Interviewer: The target is a flavodoxin-like domain-containing protein from Bacillota.

Target sequence: MKTLIVYYSMSGKTKKAATERAKKEDADIFEVKKKKPYSIITAFIFGARAAMAQKTVEIEELGCDFASYDKIILATPIWGGFPAPPTNNVIAMLPSGKEVELIFTSGGGGSTKCLDKVKALIEKQDCKVVGYVDIKVAK

Starting minibinder: MEELEKKLEKALEEFLKDKGSEDPEEAFVKYFKKYGVDVSKFSPEELEQYAQISEEELEEILSNEELRKKFVKALAKIIAKALEKKSS

Predicted starting complex, target first:
Amino acid sequence: MKTLIVYYSMSGKTKKAATERAKKEDADIFEVKKKKPYSIITAFIFGARAAMAQKTVEIEELGCDFASYDKIILATPIWGGFPAPPTNNVIAMLPSGKEVELIFTSGGGGSTKCLDKVKALIEKQDCKVVGYVDIKVAK
Amino acid sequence: MEELEKKLEKALEEFLKDKGSEDPEEAFVKYFKKYGVDVSKFSPEELEQYAQISEEELEEILSNEELRKKFVKALAKIIAKALEKKSS
Repeated sequence: MKTLIVYYSMSGKTKKAATERAKKEDADIFEVKKKKPYSIITAFIFGARAAMAQKTVEIEELGCDFASYDKIILATPIWGGFPAPPTNNVIAMLPSGKEVELIFTSGGGGSTKCLDKVKALIEKQDCKVVGYVDIKVAK
Repeated sequence: MEELEKKLEKALEEFLKDKGSEDPEEAFVKYFKKYGVDVSKFSPEELEQYAQISEEELEEILSNEELRKKFVKALAKIIAKALEKKSS
């Protein structure tokens, strides 16, 4: 099984979790970046709202080849109970027939409330959610 | 000032709850205009000078509903102050 980890990170907490998972599984890793990075105020005003509405944003070109992998691991922080918006862009670009695992990072551990809605987006891509991990990151 | 801060707090809460498909910056202006407040004169980036938190602290706030509500109140005060300064 060939695995790719794709992550979005603002504070570095998700990057740390994704990097450690990539080492553990000997997986390839790729960072999705928003074209205009969020600032403190824009993340709160616009980022949280977009996350709760499950919207996409403008991202830098994905230089990864999903077709080469059997399993995709999506790692993202949780904003307003939902994945940060760049994660939605990645989901919308998934090719059919992939197994998907989710890594959610949060300070409160309340990410499970979005799981059904995130699964629905992934299933629209003809992909299967095979598991999730909710990582409570402190400091 | 307290009445203005409460109007701004309500506008922020409504804006953040709205799953509308319209342009987010346009929606931001619309919700404040609903309460008689014109925020088109400044950008959200101009408010960064008043935010005294790190990206790590912000992600903690974004992932915790109670902290988000407290930050909405703080942000409303920041916007009220910025509006007062522009009108003087």

Designer: Every structure and effect on binding here is a computed estimate, not a measurement.

Interviewer: The binder's Pro44, in helix 3, rests against the target's Phe46. Would P44E make a stronger or a weaker candidate?

Designer: Much weaker, the prediction suggests. The mutant has no reliable bound position, perhaps because charged glutamate is a poor substitute for proline's nonpolar ring beside an aromatic side chain. Pro44 stays.

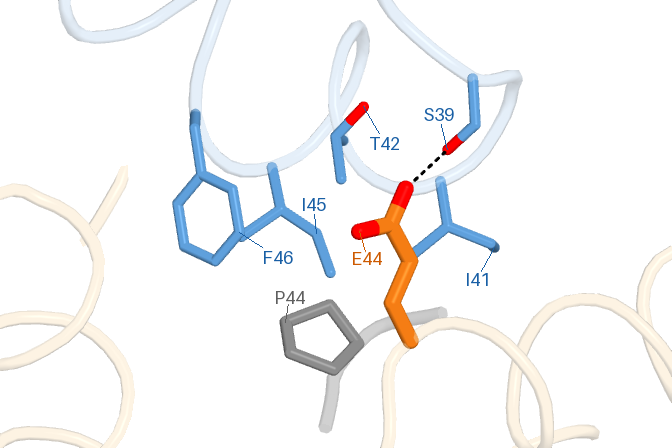
P44E near target Ile41, Thr42, Ile45 and Phe46, with the old side chain gray, the new one orange and target residues blue. In every panel, a dashed line is a polar contact in that particular model; some don't hold up in repeat predictions, and the text doesn't count them.

Interviewer: Binder Glu48 lies along target Ser39, Ile40 and Ile41, hydrogen-bonding to Ser39 and the Ile41 backbone. Binder Val72 touches target Phe44. Gain, loss or no change from E48D with V72I?

Designer: A large predicted gain, and both enter the parent sequence. Asp48 keeps those hydrogen bonds and adds one to the target's Ile40 backbone, while Ile72 still meets Phe44. The shorter acid may fit the start of that target helix better, though I can't divide the credit.

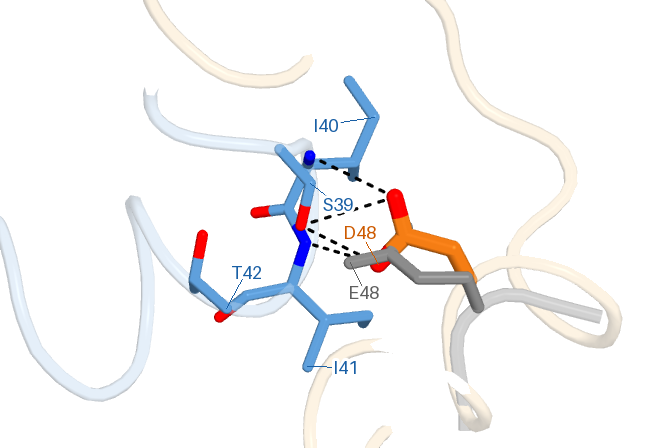
E48D beside target Ser39, Ile40 and Ile41.

Interviewer: Binder Ser63, in helix 4, touches target Ser106 and hydrogen-bonds to the Gly107 backbone. With S63Q, does the binder hold on any differently?

Designer: Not really, as modelled. Glutamine still touches Ser106 but bonds to the backbones of target Ile78 and Thr105 instead, apparently an even trade. The parent sequence keeps serine.

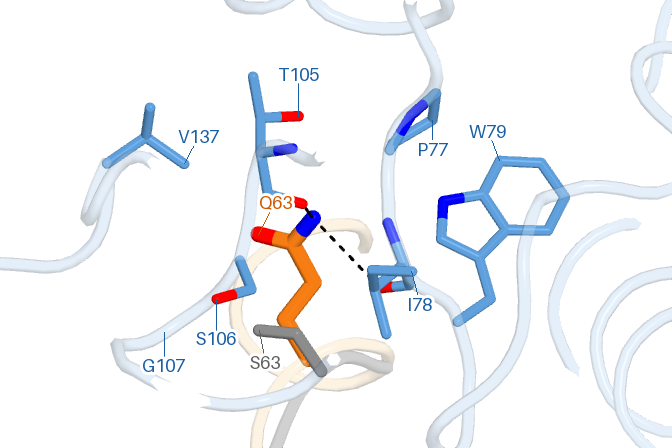
S63Q among target Ile78, Thr105, Ser106 and Gly107.

Interviewer: Binder Leu58 contacts target Met10, Ile40 and Phe44, and binder Phe71, in helix 5, also meets Phe44. Is the mutant with L58I and F71G stronger or weaker?

Designer: Far weaker in the prediction, so the pair is dropped. Ile58 retains Ile40 and Phe44, but Gly71 hardly reaches Phe44. Removing the ring probably leaves a hole in the hydrophobic packing, although this pair alone can't assign blame.

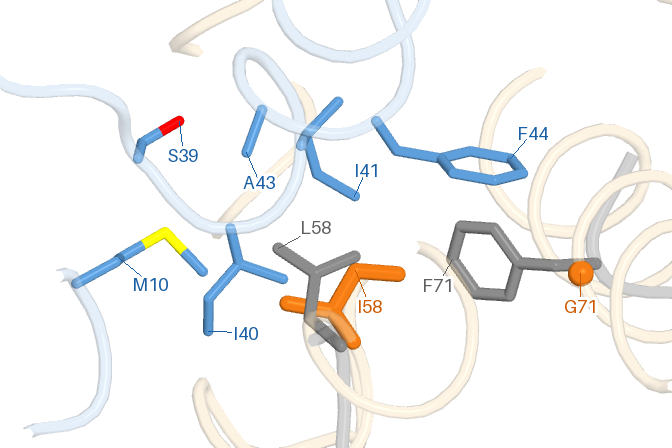
L58I and F71G with target Met10, Ile40, Ile41 and Phe44.

Interviewer: Binder Phe71 and Ile72 both lean on target Phe44. Gain, loss or no change from F71V with I72V?

Designer: A heavy computed loss, with no trustworthy placement on the target. Shrinking both side chains may leave too little bulk around Phe44. Neither is kept.

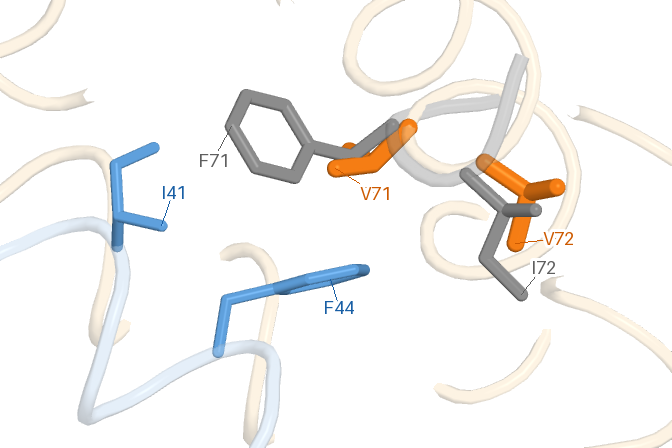
F71V and I72V beside target Ile41 and Phe44.

Interviewer: Take L58I alone, where helix 4 meets target Met10, Ile40 and Phe44. Does the hold differ?

Designer: Yes, it is predicted to improve, and Ile58 joins the parent sequence. It gives up Met10 but keeps Ile40 and Phe44, while binder Glu59 gains packing against target Trp79. The different branching may settle the helix better. This also points to F71G as the cause of that earlier pair's loss.

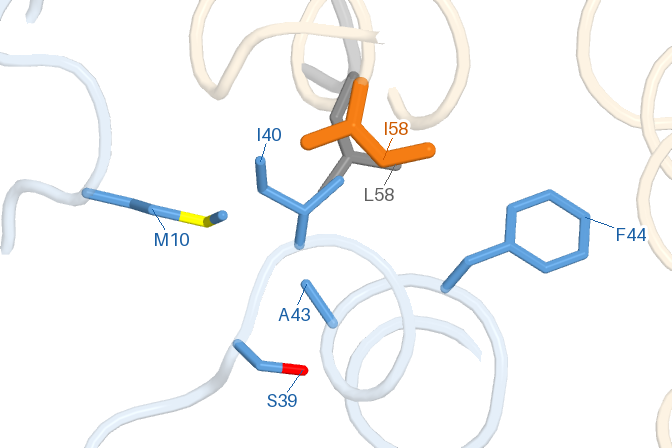
L58I near target Met10, Ile40 and Phe44.

Interviewer: Gly20, in a binder loop, only grazes target Arg49 and Lys55. Would G20S be stronger or weaker?

Designer: Neither; the predictions are about equal, so glycine stays. Serine just brushes Arg49, and binder Asp18 loses its salt bridge to that arginine. A small side chain seems to offer little here.

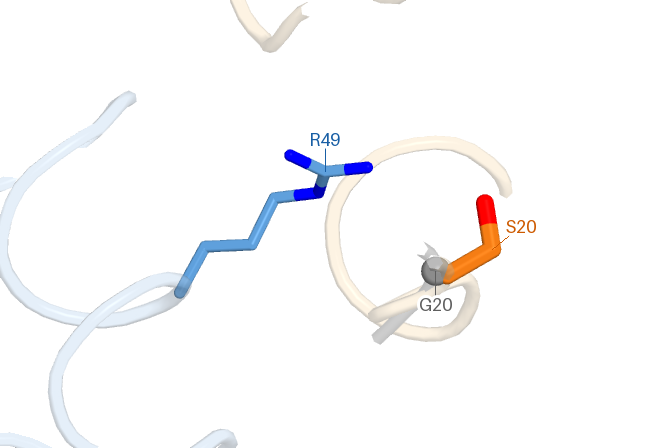
G20S beside target Arg49.

Interviewer: Binder Leu47 touches target Ile41, while binder Asp48 hydrogen-bonds to target Ser39 and the Ile40 and Ile41 backbones. Gain, loss or no change from L47F with D48E?

Designer: A large modelled loss, and both are discarded. Phe47 still meets Ile41, but binder Phe71 and Leu75 no longer do, and Glu48 lacks the Ile40 bond. That fits a preference for aspartate, though crowding by the new ring could also contribute.

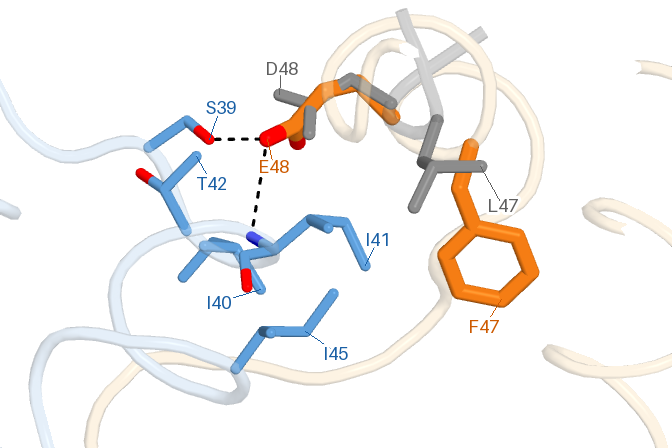
D48E and L47F with target Ser39, Ile40 and Ile41.

Interviewer: Binder Leu16, in helix 1, sits against target Phe44. If we swap in L16Y, does the grip change?

Designer: Yes, it is expected to loosen. Tyrosine adds a hydrogen bond to the Phe44 backbone and reaches target Met52, yet binder Phe15 comes off target Phe46. The larger ring may displace its neighbors, so added contacts need not help. Leucine stays.

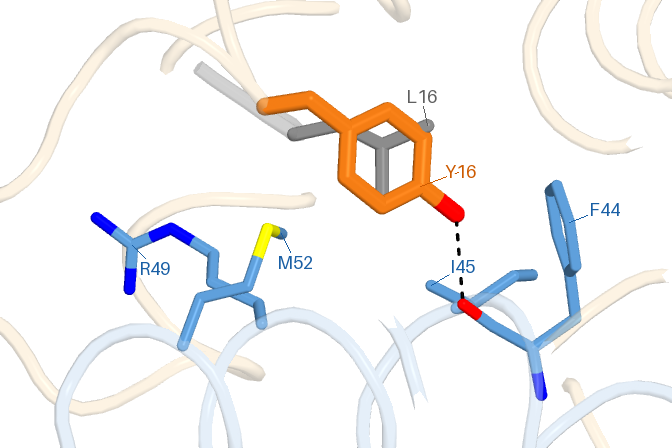
L16Y among target Phe44, Ile45, Arg49 and Met52.

Interviewer: Binder Glu65, in helix 5, has only a glancing contact with target Lys113. Is E65Y a stronger or a weaker candidate?

Designer: Weaker, by the prediction, and it isn't kept. Tyrosine finds no stable partner, and the salt bridge from binder Asp18 to target Arg49 disappears. Losing a negative charge near lysine might matter, but the contacts don't clearly explain this result.

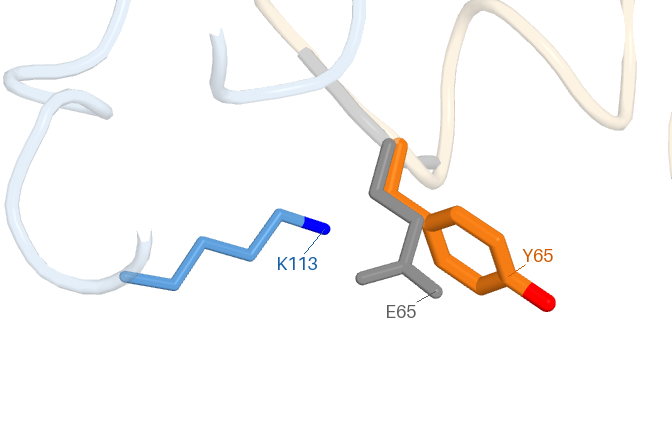
E65Y and target Lys113.

Interviewer: Binder Glu59 hydrogen-bonds to target Ser11 and Trp79 and lies against Pro77 and Trp79. Gain, loss or no change from E59P?

Designer: A severe predicted loss, with no dependable bound arrangement. Proline cannot make those side-chain bonds and probably distorts helix 4 too. Glutamate remains.

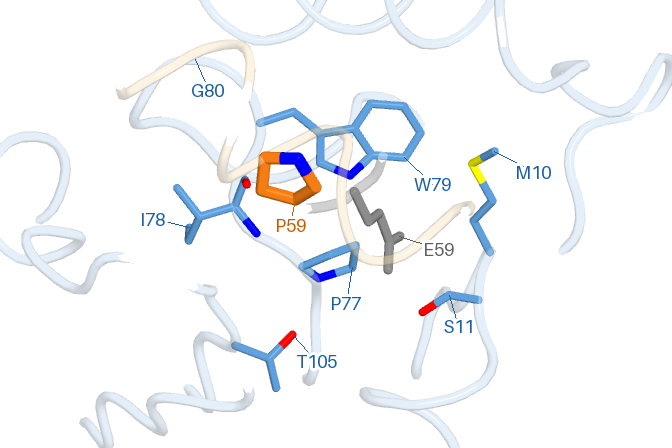
E59P overlaid on the parent sequence's pose, near target Ser11, Pro77 and Trp79.

Interviewer: One turn away, binder Glu55 lies across target Met10, Ser11 and Ile40. Does combining E55F with E59D alter the hold?

Designer: Yes, the modelled hold is much poorer. The binder shifts: Phe55 keeps only Ile40, and Asp59 leaves target Ser11 and Trp79 for Ser106 and the Gly107 and Gly108 backbones. Aspartate may be too short for the original bonds, or the ring may fit badly. Neither carries forward.

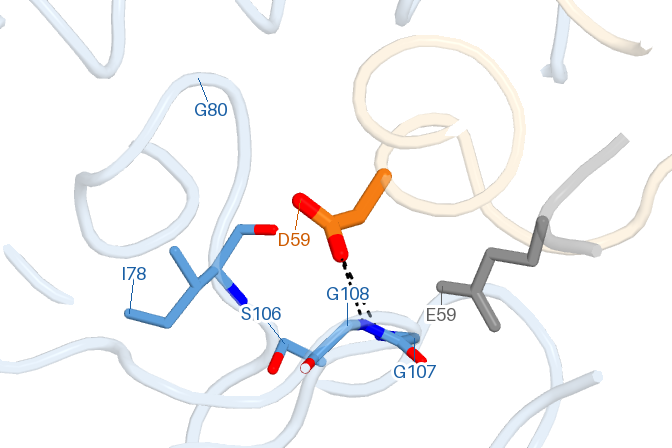
E59D near target Ser106, Gly107 and Gly108, with the old binder overlaid on the mutant's pose.

Interviewer: And E55Y alone, at that same target patch of Met10, Ser11 and Ile40: stronger or weaker?

Designer: Much weaker, as computed. Tyrosine scarcely meets Ile40, the binder shifts again, and its Glu45 loses a salt bridge to target Lys36. An aromatic ring seems hard to accommodate here, so Glu55 stays.

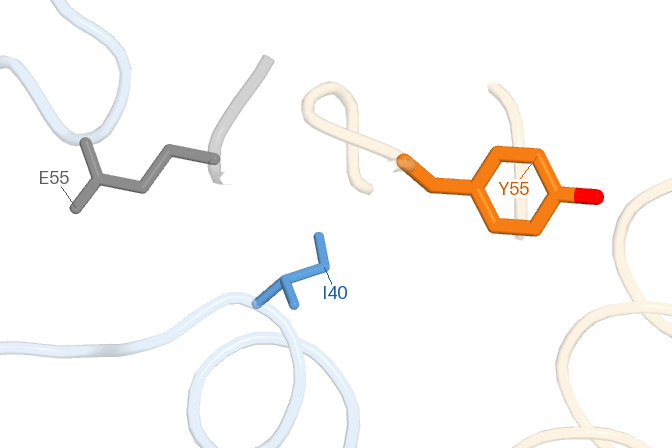
E55Y near target Ile40, with the old binder overlaid on the mutant's pose.

Interviewer: Back at binder Glu59, the partner of target Ser11 and Trp79, is E59W a gain, a loss or no change?

Designer: A large loss is predicted, so it is set aside. Tryptophan instead touches target Ile78 and bonds to its backbone, while binder Asp48 and Glu55 lose target Ile40. As with proline and aspartate, the likely problem is losing glutamate's combination of reach and hydrogen-bond acceptors.

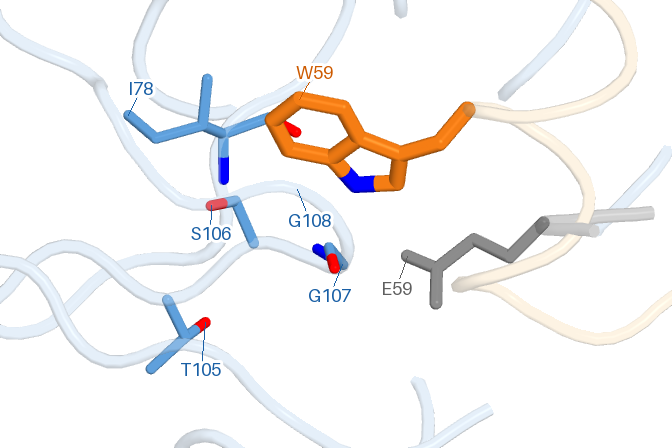
E59W near target Ile78 and Ser106, with the old binder overlaid on the mutant's pose.

Interviewer: Binder Glu55 covers target Met10, Ser11 and Ile40, and binder Leu75 contacts target Ile41, Phe44 and Ile45. With E55R and L75I, does it hold differently?

Designer: Not really; predicted binding is about the same, and the parent sequence stands. Both positions keep those partners, and Arg55 adds a bond to the backbone of target Tyr38, though some contacts elsewhere go. Position 55 may depend more on flexibility than on charge, unless the two changes offset each other.

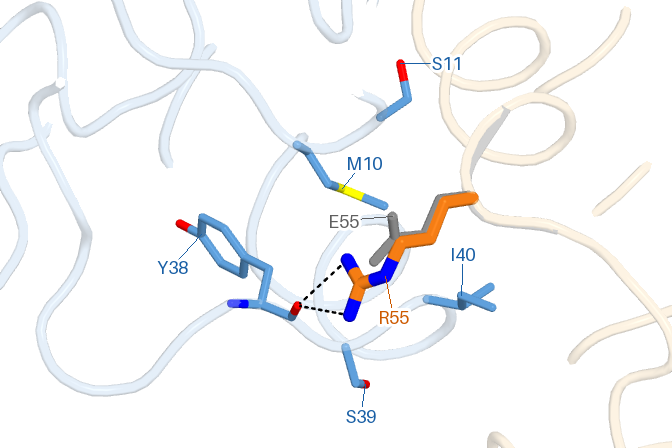
E55R with target Met10, Ser11, Tyr38 and Ile40.

Interviewer: Binder Arg68, in helix 5, rests on target Phe44 and Gly80. Would R68F be stronger or weaker?

Designer: Stronger, the prediction suggests, and it is kept. Phenylalanine retains both contacts and adds target Ala48, while binder Lys19 gains target Ala53. This largely nonpolar spot probably suits a ring better than a charged group.

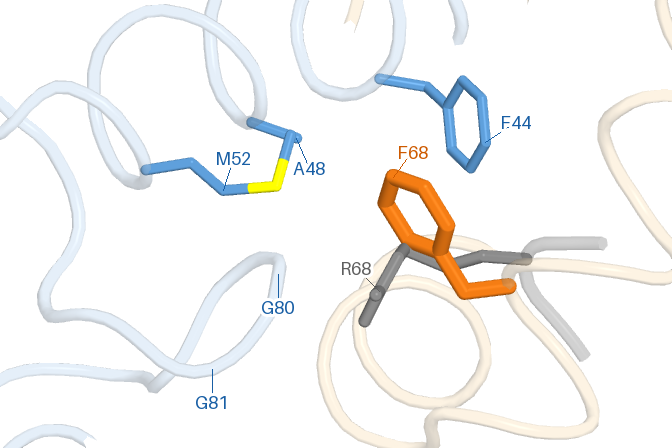
R68F among target Phe44, Ala48 and Gly80.

Interviewer: Which design comes out best overall?

Designer: The one carrying E48D, L58I, R68F and V72I. It is predicted to bind far better than the start, with a confidently modelled interface.

Final sequence: MEELEKKLEKALEEFLKDKGSEDPEEAFVKYFKKYGVDVSKFSPEELDQYAQISEEEIEEILSNEELFKKFIKALAKIIAKALEKKSS

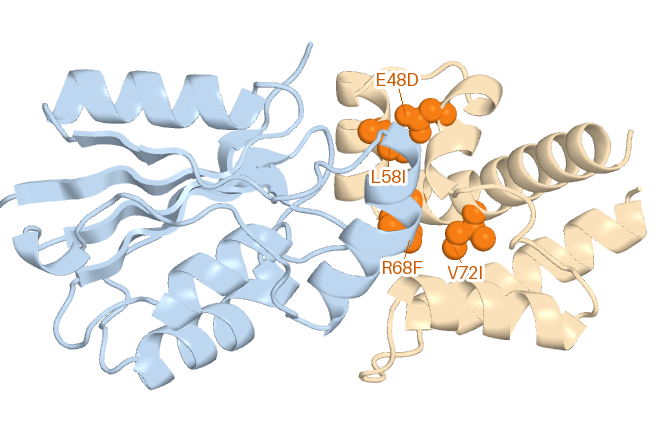
The final complex, with the target pale blue, the binder pale orange and side chains that differ from the start as orange spheres.

Interviewer: So what does this target want from a binder?

Designer: The predictions favor hydrophobic cover over the target's Ile40, Ile41, Phe44, Ile45 and Phe46. Binder Ile58, Leu62, Phe68, Phe71, Ile72 and Leu75 surround Phe44, while binder Phe15, Phe28 and Pro44 meet Phe46. They also favor two binder acids of particular lengths: apparently a short aspartate at 48, for target Ser39 and the adjoining backbone, and a longer glutamate at 59, for target Ser11 and Trp79. Binder position 55 seems to suit a long, flexible side chain.

In the binder, they argue against glutamate at 44, aromatic rings at 55, tyrosine at 16 or 65, shrinking Phe71 and replacing Glu59.